The target is Immunity protein 50 from Paenibacillus, or possibly one domain of it: MMEAEQLLKKIEESHYWDARVKGLSTSFFGDELDLIYEDDDREVVLKFSNCYQIKYNHALNYDKEKPVRELTRNQLPYFLQNIELQDCIYNGIKYFKCKISMPPLDLEILSKDLIVLKE

The starting design is a 63-residue minibinder: RKEGRFFLSDYIASLSDEEYEQVKKDFKENGEAIYEYFINSDDEDDREFAYQVKRMTNFMIKQ

Structure prediction before any mutation:
Amino acid sequence: MMEAEQLLKKIEESHYWDARVKGLSTSFFGDELDLIYEDDDREVVLKFSNCYQIKYNHALNYDKEKPVRELTRNQLPYFLQNIELQDCIYNGIKYFKCKISMPPLDLEILSKDLIVLKE
Amino acid sequence: RKEGRFFLSDYIASLSDEEYEQVKKDFKENGEAIYEYFINSDDEDDREFAYQVKRMTNFMIKQ
């Protein structure tokens, strides 16, 4: 059983700051969530499972005229800016609390399990 | 000094199309030298920034 500090160290070893996010998906109604980002020619997958709470705040600028898919390459968003990970207790149960910033998306996940996969 | 970390992706996103083409050319020509300058710094923040430079250079070149 890894503590949040050990997992966060593993994530930080990928030098994730300003890494391009390649994917974000939920499975089984949100009980599971995967975040995929680039690490050179490899990918890192953060696999959250047994998710008790997911807070998803996606906020584009109101005067934006194009969908994100139509943005030019230099305008593309969704680069990782911050990942925080803490052990916490809620109603006597231990969880991981993870906060992720990849503007315009801010994500907060409360999950019982987190696995860091490289490749 | 600064509380927030500087992100190249934010800088790149602020550029006009013309500015972006010039920056892409500059990184193609000088990206490796910029990387070497920062990765060899005594400052940990500079060394982390070197990884941003490397990734952004590859991102811009791999069109």

The site centers on a target loop running from His15 to Arg20, with Asp40, Arg73, Asn74, Phe79 and Gln81 also taking part. The binder meets it mainly with its opening loop and its first and third helices. Every structure and effect described here is computed, and none comes from a binding measurement. Each mutant is compared with its parent, the best design up to that point.

What does Arg55Leu do? In the binder's third helix, Arg55 hydrogen-bonds to the backbone of target His15 and Trp17 and rests against Ala19.

Result: The replacement is computed to be favorable, and this mutant becomes the parent. Leucine keeps only the contact with target Ala19, while binder Gln52 gains a hydrogen bond to target Asp18. Arginine's length or charge may cost more here than its hydrogen bonds return.

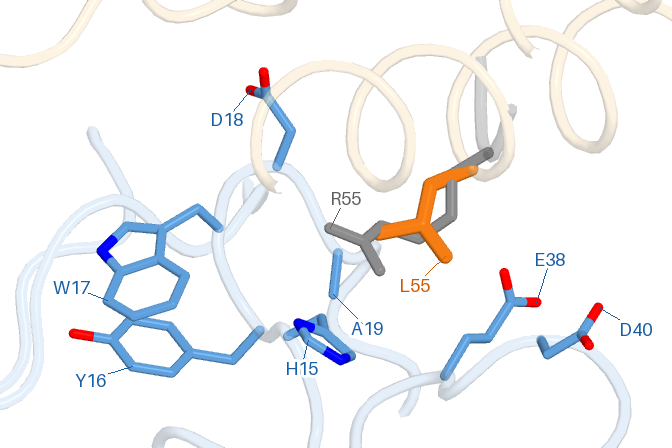
Arg55Leu, with the old side chain in gray, the new one in orange, and target residues including His15, Trp17 and Ala19 in blue. Dashes in these pictures mark polar contacts in a single prediction; only those that persist from model to model count as bonds in the text.

How does Tyr20Asp fare, replacing a second-helix residue that only grazes target Arg73?

Result: It is expected to hurt, so Tyr20 stays. Aspartate makes no lasting target contact, although binder Met56 and Lys62 gain contacts with target Asp18 and Arg73, respectively. The interface does not explain the loss; perhaps the ring supports the binder's own fold.

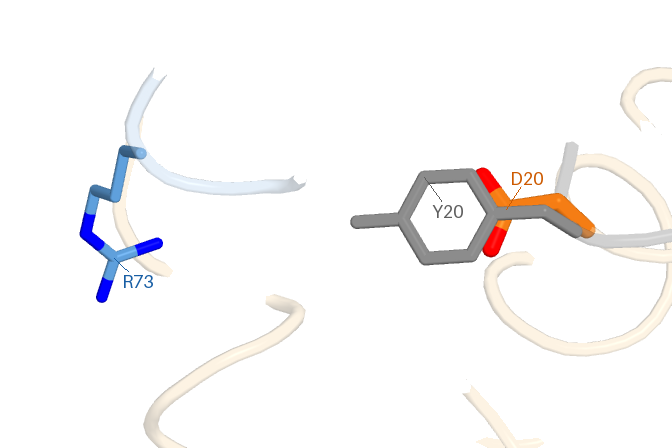
Tyr20Asp, shown with target Arg73.

What happens with Phe6His and Leu55Met together? Phe6, in the opening loop, brushes target Asp18, and Leu55 lies against target Ala19.

Result: The pair is computed to be strongly unfavorable and is dropped. No reliable binding pose emerges, and the effects of the two replacements cannot be separated.

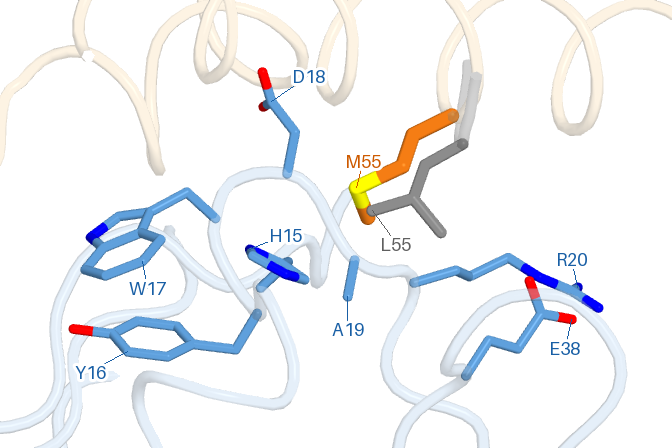
Leu55Met, overlaid on the parent's pose near target His15, Trp17 and Ala19.

Does Ala13Gly matter, given that this first-helix alanine makes only faint contact with target Asn74?

Result: It is predicted to be about neutral, and the parent is kept. Glycine touches the same residue just as lightly, suggesting that the methyl group adds little.

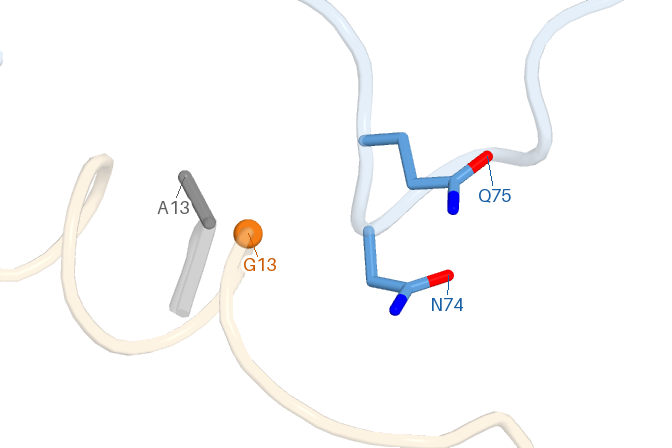
Ala13Gly, with target Asn74 and Gln75.

What about Phe59Gln, in the third helix, where the ring lies against target Arg20 and Phe79?

Result: This is expected to hurt badly, and Phe59 stays. The mutant cannot be placed on the target with confidence. A flexible, polar amide is probably a poor substitute for a broad ring against these side chains.

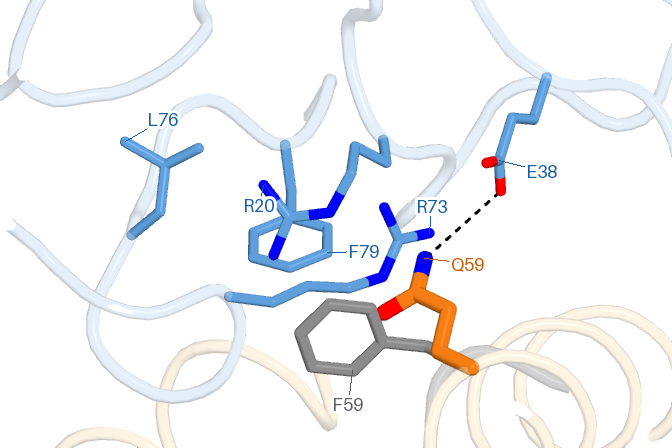
Phe59Gln, with target Arg20, Arg73 and Phe79.

How do Asp10Glu and Tyr20Asp behave together? Asp10, in the first helix, hydrogen-bonds to target Gln81, while Tyr20 skims target Arg73.

Result: The combination is computed to be very unfavorable and is discarded. Its pose is uncertain. Tyr20Asp alone does less harm, so the longer side chain at position 10 may add to the damage.

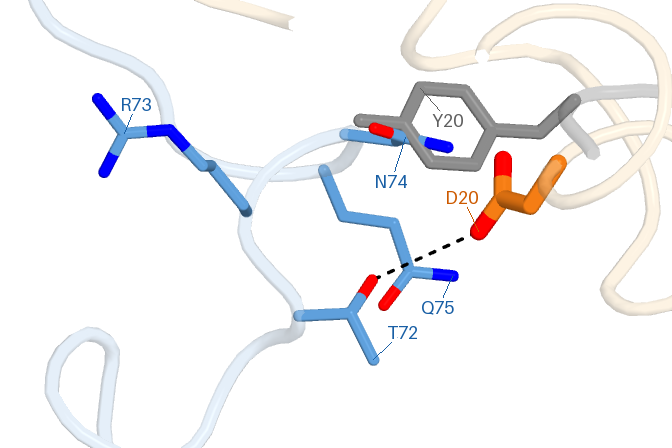
Tyr20Asp, with target Thr72 through Gln75.

What follows from Phe6Lys, which puts a positive charge where the ring just reaches target Asp18?

Result: It is expected to hurt greatly, so Phe6 remains. No dependable pose is found. So slight a contact cannot explain this, and the ring may instead help organize the binder's opening loop.

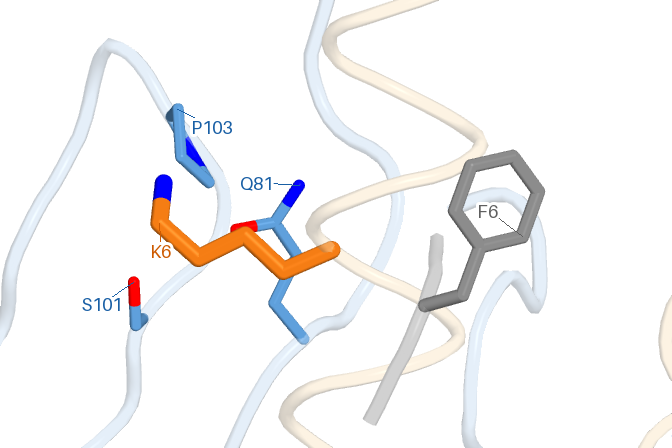
Phe6Lys, overlaid on the parent's pose, with target Gln81, Ser101 and Pro103.

What do Gln52Arg and Phe59Tyr do to the third helix's fit? Gln52 touches target Trp17 and hydrogen-bonds to Asp18, and Phe59 meets target Arg20 and Phe79.

Result: This mutant is computed to be highly unfavorable and is set aside. Yet both positions keep their packing, Arg52 forms a salt bridge with target Asp18, and Tyr59 adds hydrogen bonds with target Arg73. These attractive-looking contacts do not account for the outcome.

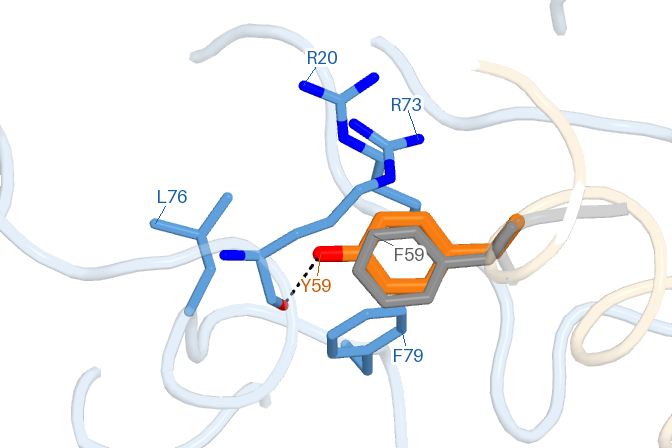
Phe59Tyr, among target Arg20, Arg73, Leu76 and Phe79.

And Gln52Val, which replaces the glutamine that leans on target Trp17 and hydrogen-bonds to Asp18?

Result: Valine is expected to hurt severely and is not kept. The binder has no convincing pose. Valine's side chain cannot hydrogen-bond, and its branching near the backbone suits helices poorly; either could contribute.

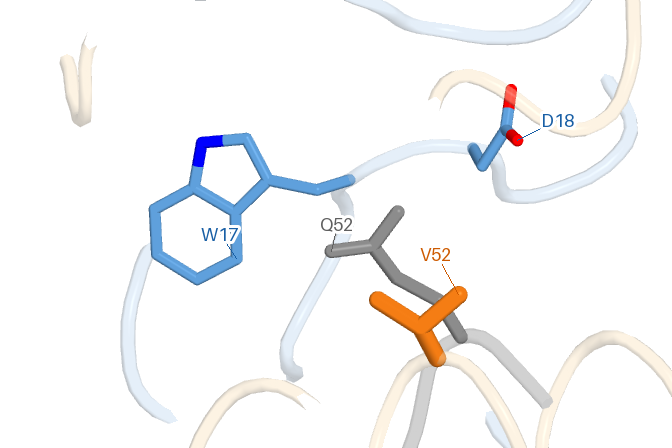
Gln52Val, with target Trp17 and Asp18.

How does Phe7Ser fare? This ring in the binder's opening loop contacts target Trp17, Asp18 and Gln81.

Result: The replacement is computed to be strongly unfavorable, and Phe7 stays. The pose becomes unreliable, suggesting that this parent depends on the ring's broad contact to seat the loop.

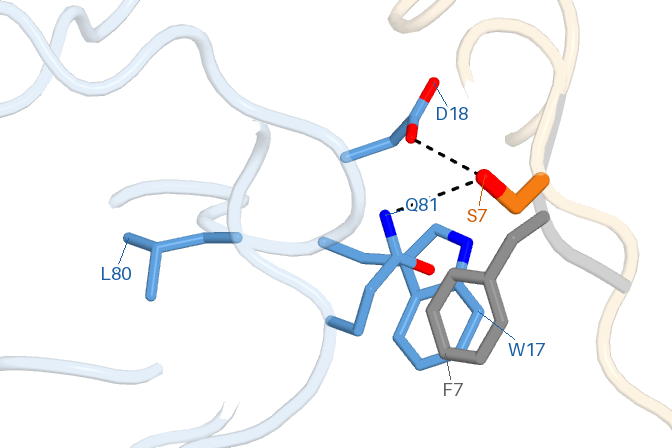
Phe7Ser, with target Trp17, Asp18, Leu80 and Gln81.

What does Leu55Asn do, putting a polar side chain of similar size where leucine touches target Ala19?

Result: It is expected to help, and the mutant becomes the parent. Asn55 hydrogen-bonds to the backbone of target His15 and Trp17 and touches Asp18 and Ala19. Binder Tyr51, Met56 and Asn58 gain contacts with target Trp17, Asp18 and Asp40, respectively, while binder Arg5 leaves target Trp17 and binder Glu48 leaves target His15. Asparagine seems to supply the original arginine's hydrogen bonds without its bulk or charge.

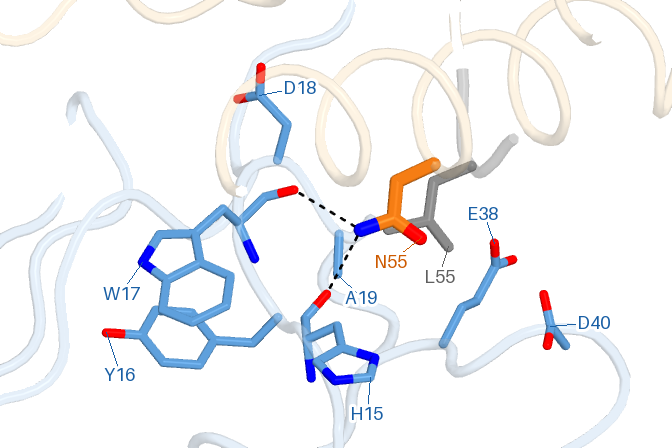
Leu55Asn, beside target His15 through Ala19.

What does Phe7Ser do in this parent, where the ring touches target Asp18 and Gln81?

Result: It is computed to be unfavorable, though less so than before, and is dropped. This time the pose holds, with Ser7 hydrogen-bonding to both target residues. Those bonds apparently do not make up for the ring.

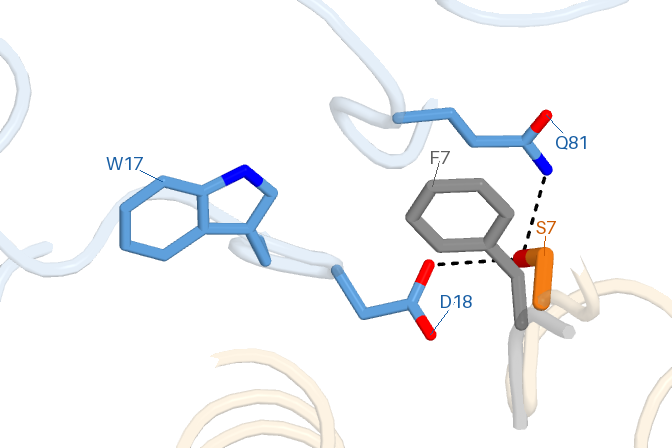
Phe7Ser, near target Trp17, Asp18 and Gln81.

What comes of pairing Phe7Tyr with Gln52Ser? Phe7 rests on target Asp18 and Gln81, and Gln52 on target Trp17 and Asp18.

Result: The pair is computed to be favorable, and both replacements carry forward. Ser52 keeps the packing and hydrogen-bonds to target Asp18, while Tyr7 touches only target Gln81, which gains a hydrogen bond from binder Arg1. Binder Lys54 loses its salt bridge to target Asp40, and binder Asn55 its contact with target Asp18. A small hydroxyl group may suit that aspartate, but neither replacement is tested alone.

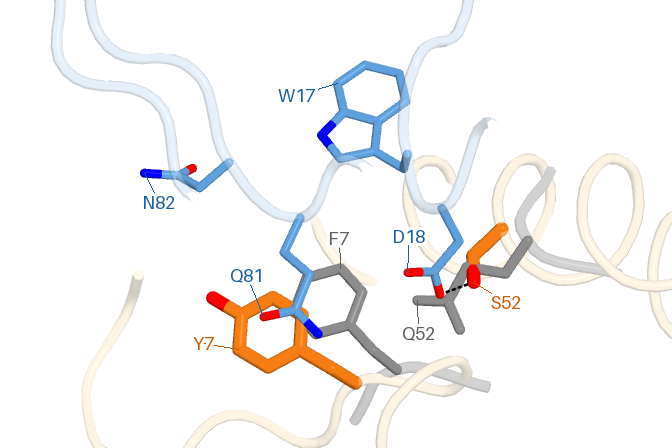
Gln52Ser and Phe7Tyr, with target Trp17, Asp18, Gln81 and Asn82.

What if Asn55Arg restores the starting residue? Asn55 hydrogen-bonds to the backbone of target His15 and Trp17 and touches Ala19.

Result: The reversal is expected to hurt a great deal, so Asn55 stays. Arginine makes the same contacts, but its surroundings shift. Target Trp17 gains contacts with the binder's opening loop and loses binder Tyr51, while binder Ser9 and Tyr51 lose hydrogen bonds to target Gln81 and His15, respectively. Accommodating the longer side chain probably disturbs the wider fit.

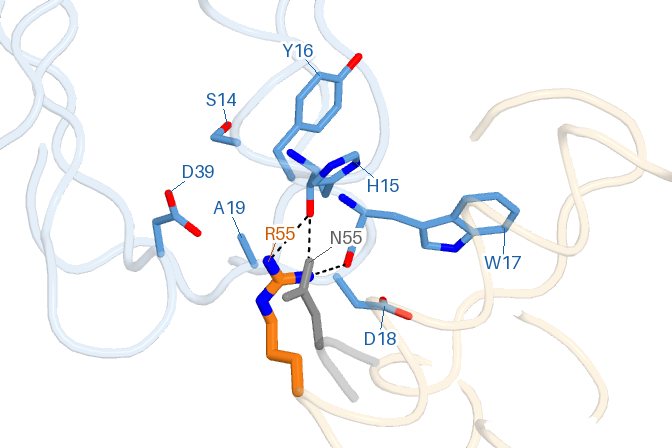
Asn55Arg, beside target Ser14 through Ala19.

How do Tyr7Trp and Phe59Arg fare? Tyr7 lies on target Gln81, and Phe59 on target Arg20, Arg73 and Phe79, with its backbone hydrogen-bonded to Arg73.

Result: Together they are computed to be unfavorable, and neither is kept. Trp7 spreads across target Trp17, Asp18 and Gln81, but binder Arg1 and Ser52 lose contacts. Arg59 forms a salt bridge with target Glu38, yet leaves Arg73 and sits near the positive Arg20. Repulsion is a plausible cause, though Trp7 may share the blame.

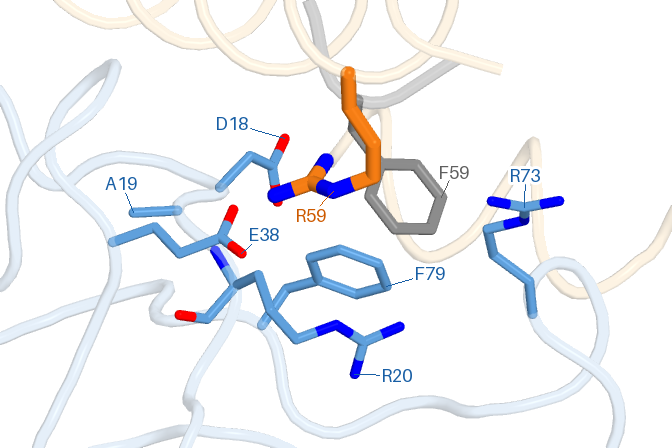
Phe59Arg, among target Arg20, Glu38, Arg73 and Phe79.

What about Ser9Asn with Ser52Tyr? Ser9, in the first helix, hydrogen-bonds to target Asp18 and Gln81 and touches Phe79; Ser52 touches target Trp17 and hydrogen-bonds to Asp18.

Result: This mutant is expected to hurt heavily and is discarded. It yields no trustworthy pose. Both replacements enlarge a small residue beside target Asp18, so crowding at either position is possible.

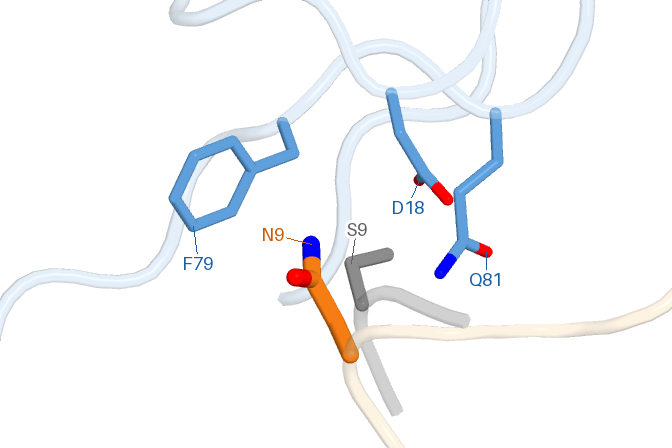
Ser9Asn, overlaid on the parent's pose, with target Asp18, Phe79 and Gln81.

What happens when Glu48Thr accompanies Asn55Arg? Glu48, in the third helix, touches target Trp17, while Asn55 bonds to the target backbone at His15 and Trp17.

Result: The combination is computed to be very unfavorable, and the parent stands. Thr48 keeps its contact, and Arg55 keeps the backbone bonds and adds target Ser14. Other contacts appear, including a salt bridge from binder Asp17 to target Arg73, but binder Arg1, Ser9 and Tyr51 lose hydrogen bonds. The resemblance to Asn55Arg alone points to arginine as the likely cause.

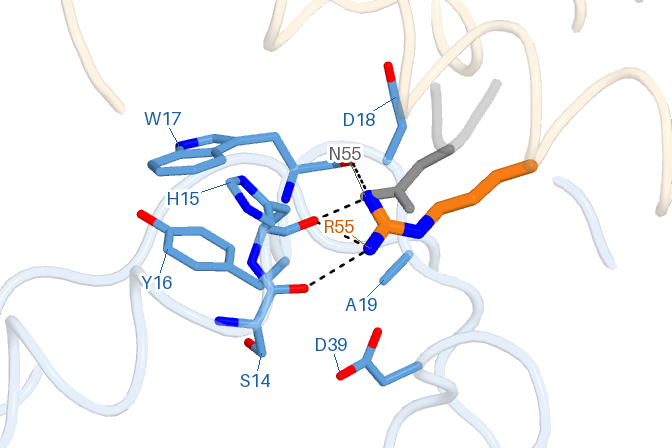
Asn55Arg, with target Ser14, His15, Trp17 and Ala19.

What do the ring exchanges Tyr7Phe and Phe59Trp do? Tyr7 contacts target Gln81, and Phe59 contacts target Arg20, Arg73 and Phe79.

Result: They are expected to hurt and are not adopted. Both rings keep their packing partners, but position 59 loses its backbone hydrogen bond to target Arg73. That loss or the missing tyrosine hydroxyl could be responsible.

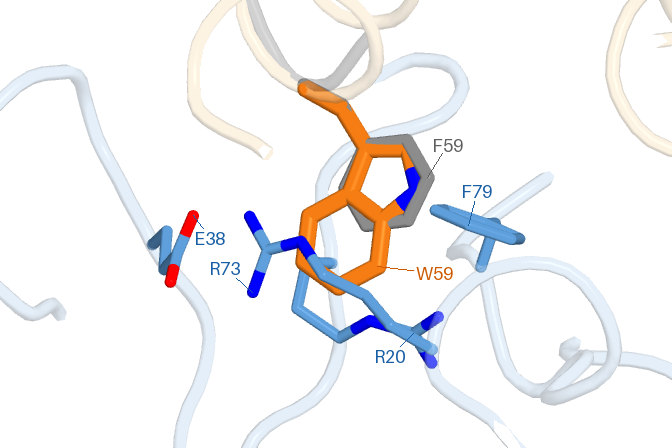
Phe59Trp, with target Arg20, Glu38, Arg73 and Phe79.

How does Phe59Trp fare alongside Asn58Lys? Phe59 lies against target Arg20, Arg73 and Phe79, and its helix neighbor Asn58 hydrogen-bonds to target Asp40.

Result: This pair is computed to be favorable and is kept. Lys58 forms a salt bridge with target Asp40, and Trp59 retains both the packing and the backbone bond to target Arg73. Binder Leu8 loses its backbone bond to target Asp18. The new charge pair may drive the gain, but no mutant isolates it.

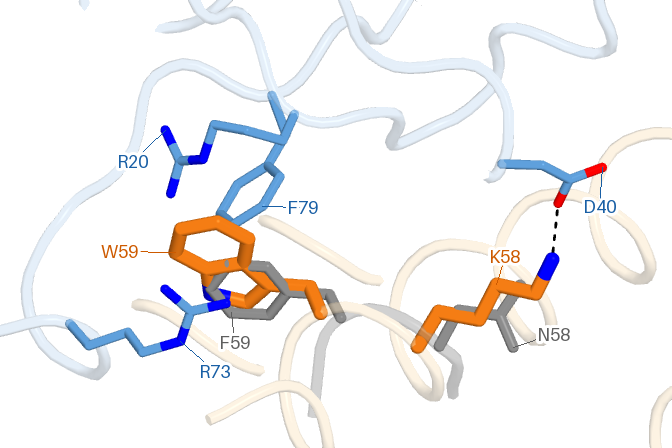
Phe59Trp and Asn58Lys, with target Arg20, Asp40, Arg73 and Phe79.

That mutant is the best design overall, differing from the start by Phe7Tyr, Gln52Ser, Arg55Asn, Asn58Lys and Phe59Trp. It is predicted to be far better than the starting design, and its interface is modelled with confidence.

Its sequence is: RKEGRFYLSDYIASLSDEEYEQVKKDFKENGEAIYEYFINSDDEDDREFAYSVKNMTKWMIKQ

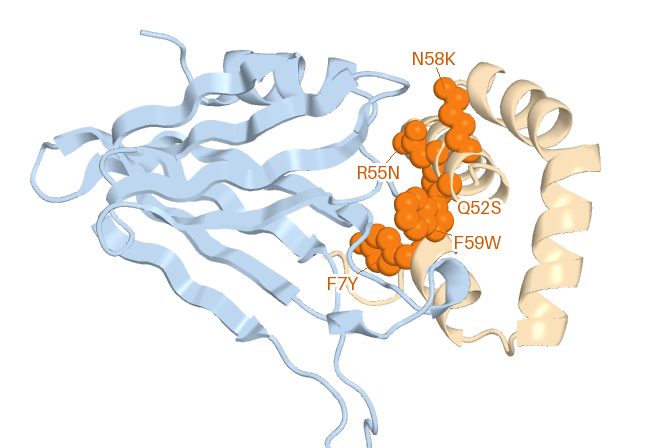
The final complex, with the target in pale blue, the binder in pale orange, and side chains that differ from the start as orange spheres.

What, then, does this target want from a binder?

The predictions favor compact polar side chains against the target loop from His15 to Ala19. The clearest case is binder Asn55, which hydrogen-bonds to the loop's backbone and outperforms both leucine and arginine. Binder Ser9 and Ser52 bond to target Asp18, and binder Ser9 and Asp10 to target Gln81, though support for these residues comes from paired replacements.

Around this polar center, the predictions favor aromatic rings: at binder position 7 against target Gln81, and at position 59 against target Arg20, Arg73 and Phe79. The best design also sets binder Tyr51 against target His15 and Trp17, binder Met56 against target Asp18 and Phe79, and binder Lys58 opposite target Asp40. Binder Phe6 and Tyr20 appear worth keeping despite their limited contact with the target.

The predictions argue against arginine at binder position 55, valine at 52, and giving up the rings at 7 or 59. Bulky residues at 52 also look risky, although they appear only in paired replacements. An added hydrogen bond or salt bridge does not by itself mean better predicted binding, since the side chain that makes it must also fit its surroundings.